A single tryptophan, the only one in the target chain, sat on a helix at one side of the site on the bacterial endoribonuclease YbeY. Beside it lay strands and loops that mixed hydrophobic side chains with acidic ones.

Target sequence: MAVEILNESGIEVPEDALLRMARHVYARLHVHERAETAVTVVDAARMAELHEEWMDLPGPTDVMSLPMDELTPGSPEAPAEGVLGDVVLCPEVAAEQAARGGHSRDDELLLLLTHGMLHLLGYDHVEDAEREEMFTLQDRLVSEVLGRPAPAPTVED

Starting minibinder, 64 residues: MRSVDYLKLTLEERIMFMNFFRAWRQGRIPDYESAQELAKIFAELGADVDSEDMQIILAVLRSR

Backbone model:
């Protein structure tokens, strides 16, 4: 699997669990094992810089998805090939959101990674029907990896 | 993409790569300075000059 955790934050994160989560997304959405995803972990200061640069918004955010090839899910016969892009995670924001949601930071990071990877694969939540489909899928994928019900997603626009 | 290993790029290089090829895909003219930097990066990483990605970079460098 061509997924790497690129931790630039100096903050410890559950890299094995994050890789297991990404592998599961690849398997369930039929992404070719050679398709590349960078999971980049940054501190709040660095995320704030990226957030302003890419979105013209101040302050750090929890996750950013930077799609490269604009892939969509494949099939068993024709797995999606190419470069998904980057999922950028901020453990500090994840910790704050997890506290508000009543679950662990590490569970929140799994939720955010899955959310970001679904965006890289063409899912969105602009319309209500898209939102329901995307969050239903996200909940299922995370629950399968955890072996228990996923925490409720924190609502980020 | 197949021309270079995306995961060997730095975050800043991945962002530049992404913006360049997104512009091309959307029918916009990619940034010329980015084409120059990407050509250097691809050469340093041993990219195939005949690859689709390299041909796009070279096409931008040849434009005015």
């Amino acid at each position: 699997m061509a997924v790497e955790i690129l931790n630039e934050s100096g903050i410890e994160v559950p890299e094995d669990a994050l890789l297991r989560m990404a592998r599961h997304v690849y398997a369930r959405l039929h992404v070719h094992e050679r398709a590349e995803t960078a999971v980049t972990v940054v501190d709040a200061a660095r995320m704030a810089e990226l957030h302003e640069e890419w979105m013209d918004l101040p302050g750090p955010t929890d996750v950013m998805s930077l799609p490269m090839d604009e892939l969509t899910p494949g099939s068993p016969e024709a797995p999606a090939e190419g470069v998904l892009g980057d999922v950028v995670l901020c453990p500090e924001v994840a910790a704050e959101q997890a506290a508000r949601g009543g679950h662990s930071r590490d569970d929140e990071l799994l939720l955010l990674l899955t959310h970001g990877m679904l965006h890289l694969l063409g899912y969105d939540h602009v319309e209500d029907a898209e939102r329901e489909e995307m969050f239903t899928l996200q909940d299922r994928l995370v629950s399968e990896v955890l072996g228990r019900p996923a925490p409720a997603p924190t609502v980020e626009d | 993409m197949r021309s270079v290993d995306y995961l060997k790029l730095t975050l800043e290089e991945r962002i530049m790569f992404m913006n360049f090829f997104r512009a091309w895909r959307q029918g916009r003219i990619p940034d010329y300075e980015s084409a120059q930097e990407l050509a250097k990066i691809f050469a340093e990483l041993g990219a195939d000059v005949d690859s689709e990605d390299m041909q796009i970079i070279l096409a931008v460098l040849r434009s005015r």

All the structures were generated by a model, and the effects on binding were predicted from them rather than measured. Each design was made from, and compared with, the best so far, called the parent sequence. Replacements were always in the binder.

The first design was Y6I+E12Q. Tyr6, in the binder's opening loop, lay against target Glu36, Val83 and Gly85 and hydrogen-bonded to Asp86, while Glu12, on its first helix, formed a salt bridge with target Arg46. The result was a large predicted loss. Ile6 reached only target Met68 and Val83, and Gln12 hydrogen-bonded to target Arg46 and Glu53. Losing the tyrosine's bonds, the charge pair or both could have been responsible.

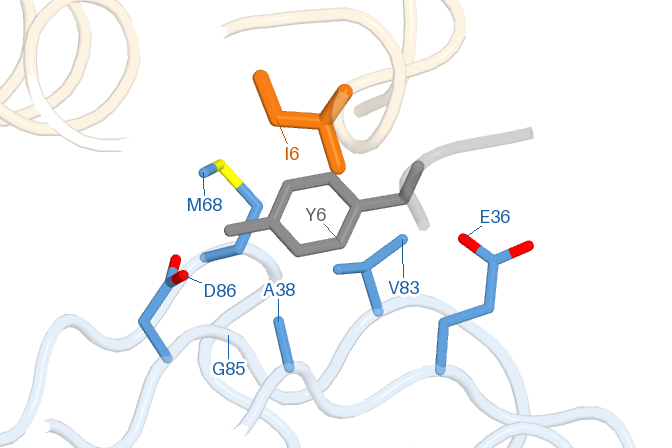
Y6I near target Glu36, Val83 and Asp86, with the old side chain gray, the new one orange and target residues blue. In every panel, a dashed line is a polar contact in that particular model; the description keeps to bonds found in a majority of the models.

Next came L7H+R25K. The binder's loop residue Leu7 covered target Ala2, Glu4, Glu36 and Ala38, and Arg25, on the first helix, bonded to target Glu70 and the Met68 backbone. A loss was predicted. His7 gave up Ala38 and a backbone hydrogen bond to Glu36, while Lys25 kept only the Glu70 salt bridge. Lysine probably could not span both partners as arginine's broad guanidinium had, though either replacement may have hurt.

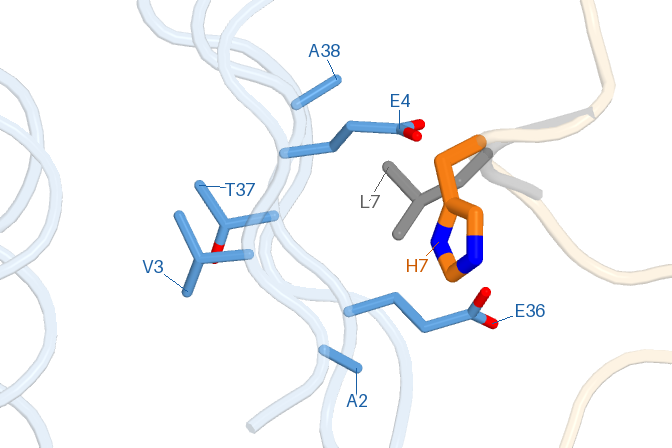
L7H beside target Ala2, Glu4, Glu36 and Ala38.

E12D+F17L shortened two side chains on the first helix: Glu12, paired with target Arg46, and Phe17, resting on target Met68. This brought a predicted gain, and the design became the parent sequence. Both new residues kept their partners, while binder Tyr6 gained target Met68 and binder Met18 gained target Gly85 and Asp86. Smaller side chains may have let the helix settle closer, but neither replacement was tested alone.

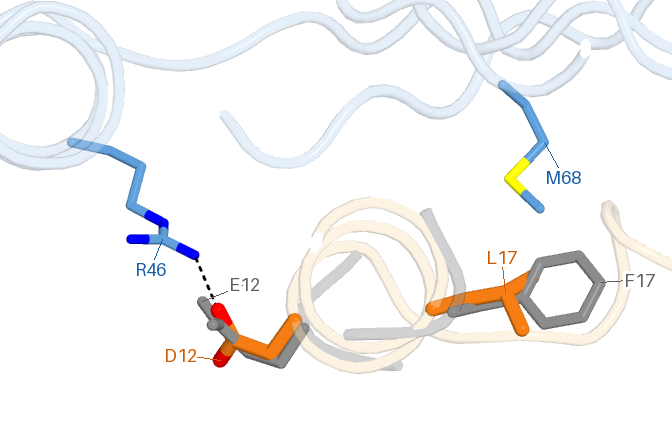
E12D+F17L with target Arg46 and Met68.

In Y6A+L17I, the binder gave up the ring that lay across target Glu36, Met68, Val83 and Gly85, and its leucine on Met68 became an isomer. The predicted loss was large. Ala6 kept its backbone bond to Glu36 and touched Val83, but could not bond to target Asp86. Since Ile17 still met Met68, the missing tyrosine seemed the likelier cause.

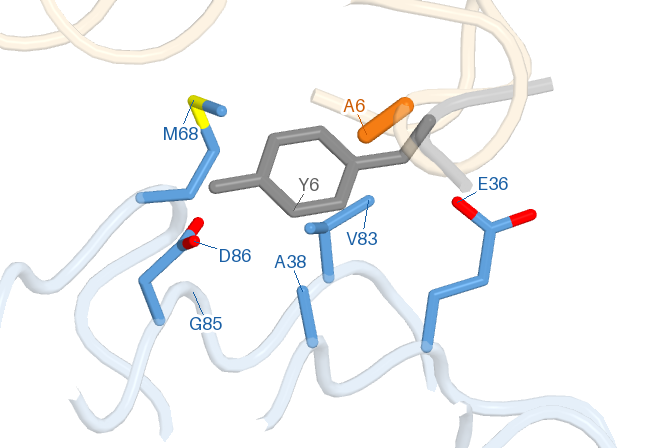
Y6A among target Glu36, Met68, Val83, Gly85 and Asp86.

R14L+R25H replaced two arginines on the first helix. Arg14 lay on target Ala38, hydrogen-bonded to Thr40 and formed a salt bridge with Asp86, while Arg25 held target Glu70 and the Met68 backbone. A large predicted loss followed. The binder could not be placed reliably, so no new contacts could be read, but removing positive charges from an acidic site was a plausible cause.

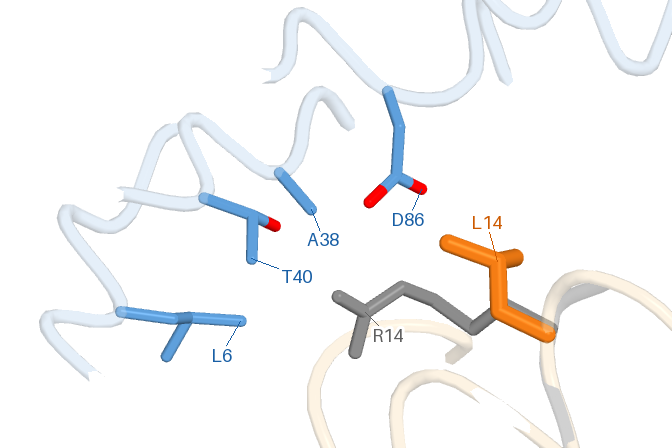
R14L, laid onto the parent's pose, near target Ala38, Thr40 and Asp86.

L7D+R22K changed Leu7, seated on the target's strands, and Arg22, which leaned from the first helix onto target Trp54. It gave a predicted loss. Asp7 sat close to target Glu4 and Glu36, and Lys22 found no lasting partner. An acid among acids probably added repulsion while giving up the leucine's hydrophobic contact.

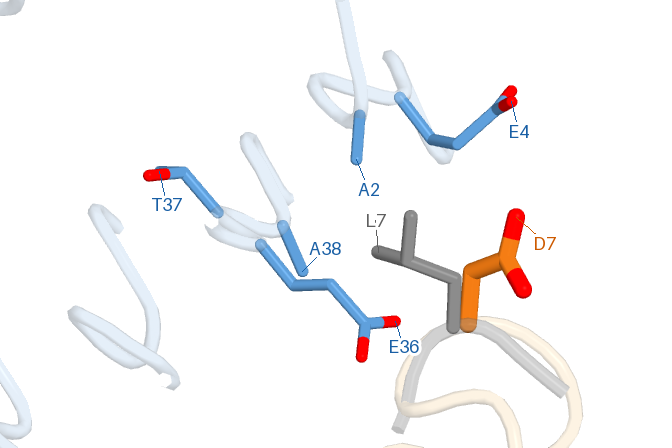
L7D beside target Ala2, Glu4 and Glu36.

With L11I+R14Q, the changes fell on Leu11, which reached from the first helix to target Thr40 and Leu50, and Arg14, the partner of target Thr40 and Asp86. The prediction was a loss. Ile11 kept only Thr40, and Gln14 merely grazed target Ala38 and Asp86. A shorter, neutral amide apparently could not stand in for arginine, although the isoleucine may have contributed.

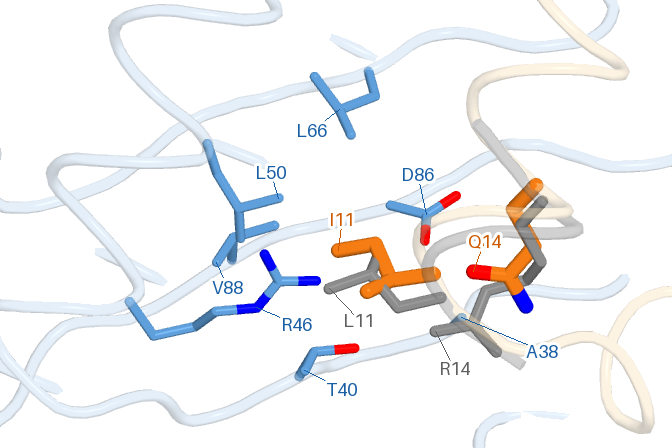
L11I+R14Q with target Ala38, Thr40, Leu50 and Asp86.

D5Y+L11M replaced the loop's Asp5, which sat near the similarly charged target Glu36, and Leu11, on target Thr40 and Leu50. Predicted binding was essentially unchanged, so the parent sequence stayed. Tyr5 made a backbone hydrogen bond to Glu36, and Met11 added target Arg46 to the leucine's partners. These contacts looked favorable and did not explain the flat result.

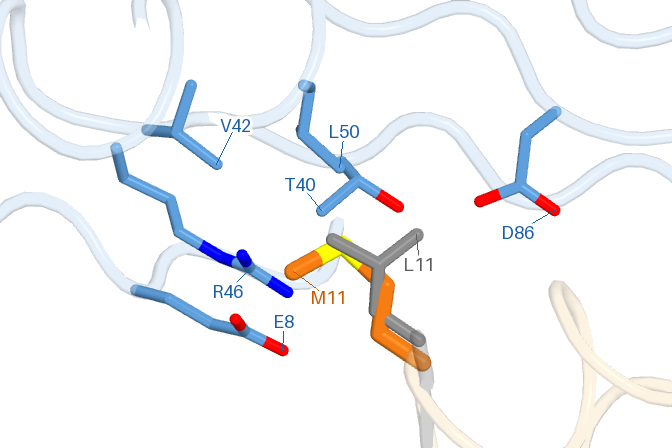
L11M among target Thr40, Arg46 and Leu50.

Y6F+R14K altered two binder residues that bonded to target Asp86, removing the hydroxyl of Tyr6 and exchanging the guanidinium of Arg14 for an amine. The design suffered a large predicted loss, with no trustworthy arrangement of the complex. Keeping a ring and a positive charge was not enough, which suggested that exact hydrogen bonding mattered at one or both positions.

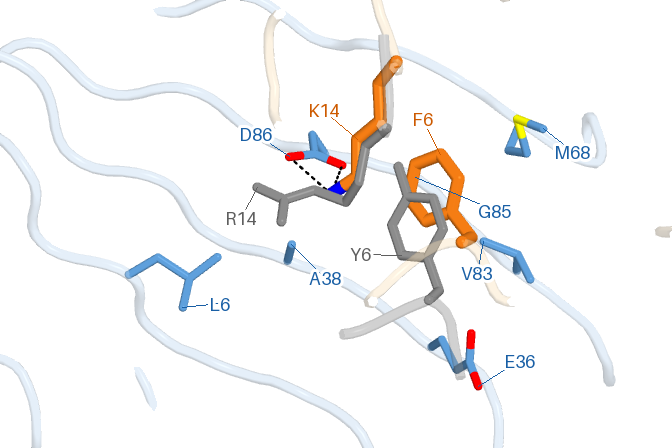
Y6F+R14K near target Glu36, Val83 and Asp86.

In L7R+L11H, polar side chains replaced Leu7, on the target's strands, and Leu11, against target Thr40 and Leu50. Here too the predicted loss was large, and the binder's position was uncertain. Acids nearby did not guarantee that an arginine would help; one or both positions probably needed hydrophobic contact.

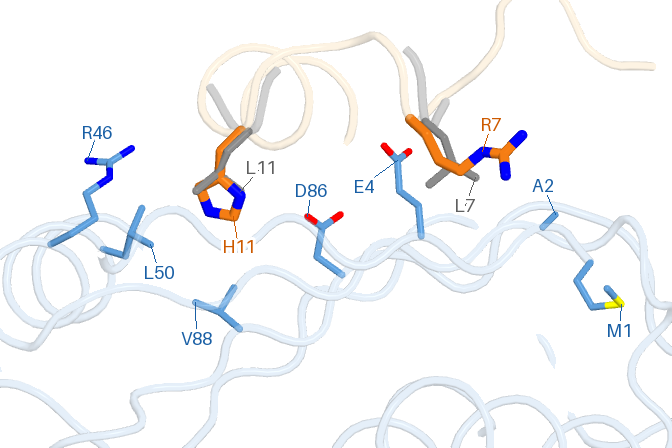
L7R+L11H with target Ala2, Glu4, Arg46 and Leu50.

V4N+I15L involved the loop's Val4, which only brushed target Glu36, and the first helix's Ile15, which rested on target Leu66. Neither a clear gain nor a clear loss was predicted, and the replacements were not kept. Asn4 remained peripheral, while Leu15 touched target Trp54 instead, perhaps trading one hydrophobic contact for an equivalent one.

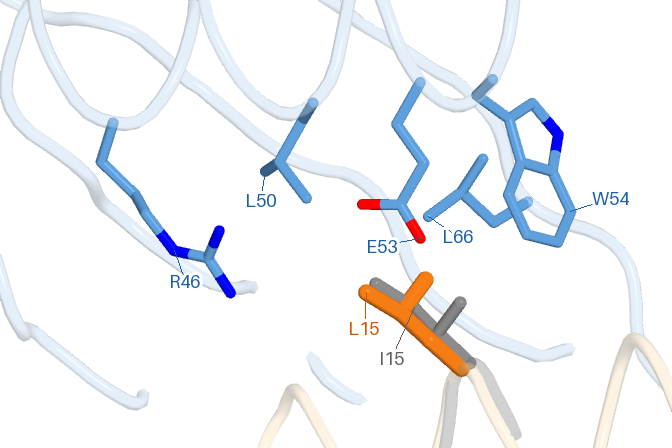
I15L near target Leu50, Trp54 and Leu66.

R2L+N19F changed the loop's Arg2, which had no regular target partner, and Asn19 of the first helix, which skimmed target Trp54. A gain was predicted, making this the parent sequence. Leu2 settled on target Val83 and Phe19 on Trp54, although binder Met18 lost Trp54. Covering more hydrophobic surface likely helped, but the credit could not be divided.

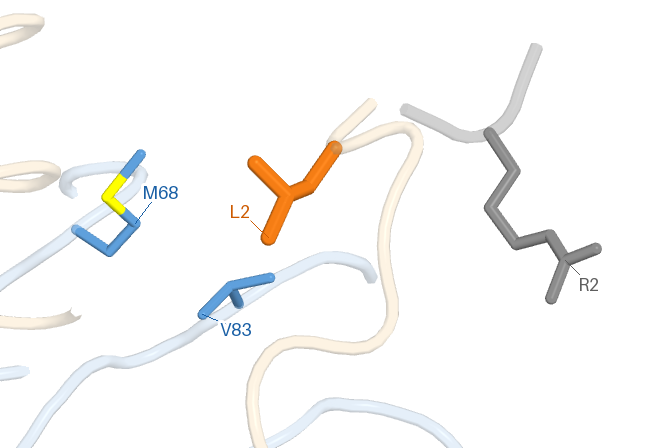
R2L near target Met68 and Val83, with the old binder laid onto the new pose.

Y6H+R22F followed. Tyr6 still spread over the target's strands and loop and bonded to Asp86, whereas Arg22 now had no stable contact. The outcome was a large predicted loss. His6 kept target Val83, Gly85 and the backbone bond to Glu36, but lost Met68 and Asp86. Phe22 found no partner either, so the smaller ring at position 6 was the likelier cause.

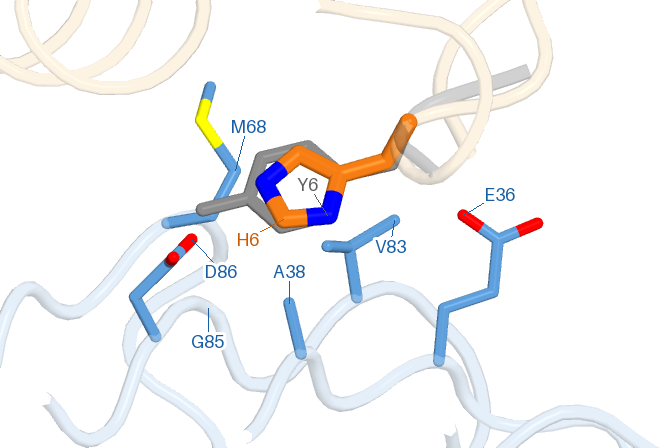
Y6H among target Glu36, Met68, Val83, Gly85 and Asp86.

I15Y+F19Y put tyrosines in place of Ile15, then touching target Trp54 and Leu66, and Phe19, also on Trp54. Together they produced a large predicted loss. Tyr15 met target Leu50 and Trp54 but left Leu66, and Tyr19 hardly reached the tryptophan. Two bulky rings with polar tips may have been too much for this hydrophobic patch.

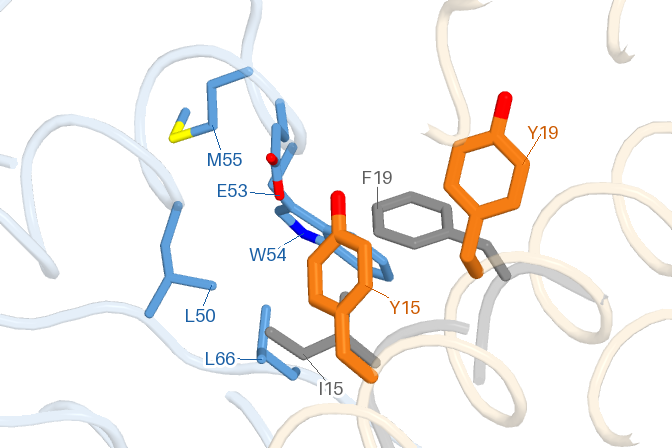
I15Y+F19Y around target Leu50, Trp54, Met55 and Leu66.

M18T+M54F replaced the first helix's Met18, lying on target Leu66 and Met68, and the binder's own Met54, on its third helix with no consistent target contact. The pair gave a predicted gain and was carried forward. Thr18 kept both partners and added target Pro67, while Phe54 stayed off the interface. The compact threonine may have fitted better, though an effect of Phe54 on the binder's fold could not be excluded.

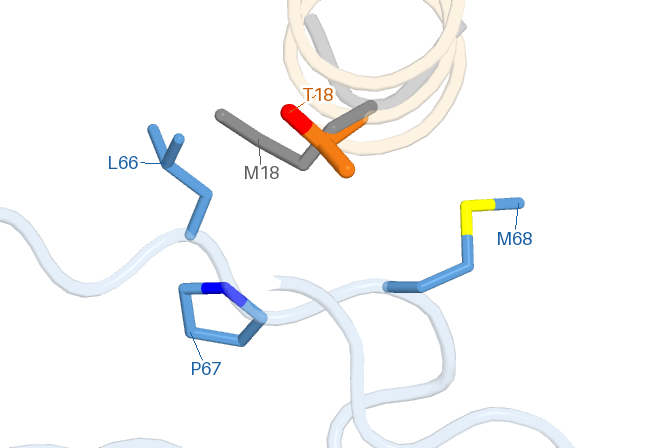
M18T against target Leu66, Pro67 and Met68.

R14E+F19L reversed the charge of Arg14, bonded to target Thr40 and Asp86, and removed the ring of Phe19, which by then touched target Trp54, Met55 and Leu66. A large loss was predicted, and no dependable placement emerged. A glutamate facing Asp86 would probably have been repelled, and leucine may have covered the tryptophan less well.

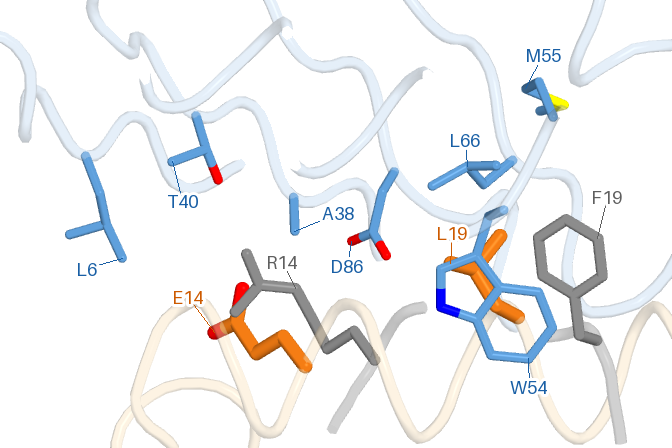
R14E+F19L with target Thr40, Trp54, Met55, Leu66 and Asp86.

The best design was therefore the one completed by M18T+M54F. It carried R2L+E12D+F17L+M18T+N19F+M54F and showed a large predicted gain over the start, with a confidently modelled interface.

Final sequence: MLSVDYLKLTLDERIMLTFFFRAWRQGRIPDYESAQELAKIFAELGADVDSEDFQIILAVLRSR

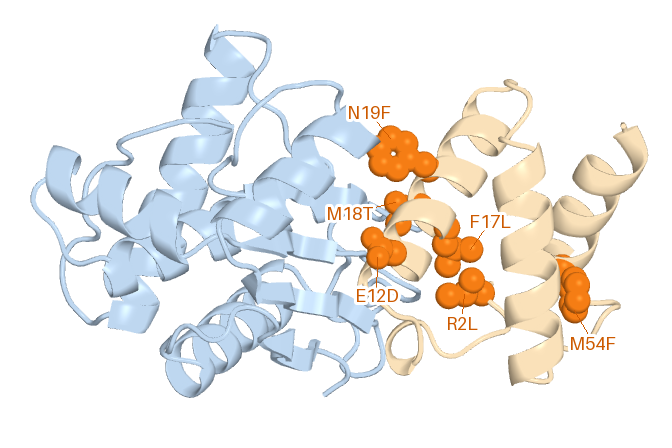
The final complex, with the target pale blue, the binder pale orange and side chains that differed from the start as orange spheres.

Above all, the predictions favored keeping binder Tyr6 and Arg14, whose hydroxyl and guanidinium converged on target Asp86. Every design that altered either showed a predicted loss, though always alongside a second replacement. They also favored hydrophobic residues nearby: Leu7 on the target's strands, and leucine or methionine at position 11 against target Thr40 and Leu50. Complementary charges flanked these, with binder Asp12 facing target Arg46 and binder Arg25 facing target Asp69 and Glu70.

Around target Trp54, the favored binder offered an aliphatic residue at position 15 and phenylalanine at 19. It placed the modestly sized Leu17 and Thr18 along the target stretch from Leu66 to Met68, and Leu2 on target Val83. The predictions argued against polar or charged residues at binder position 7, tyrosines together at 15 and 19, and even close chemical relatives in place of Tyr6 and Arg14.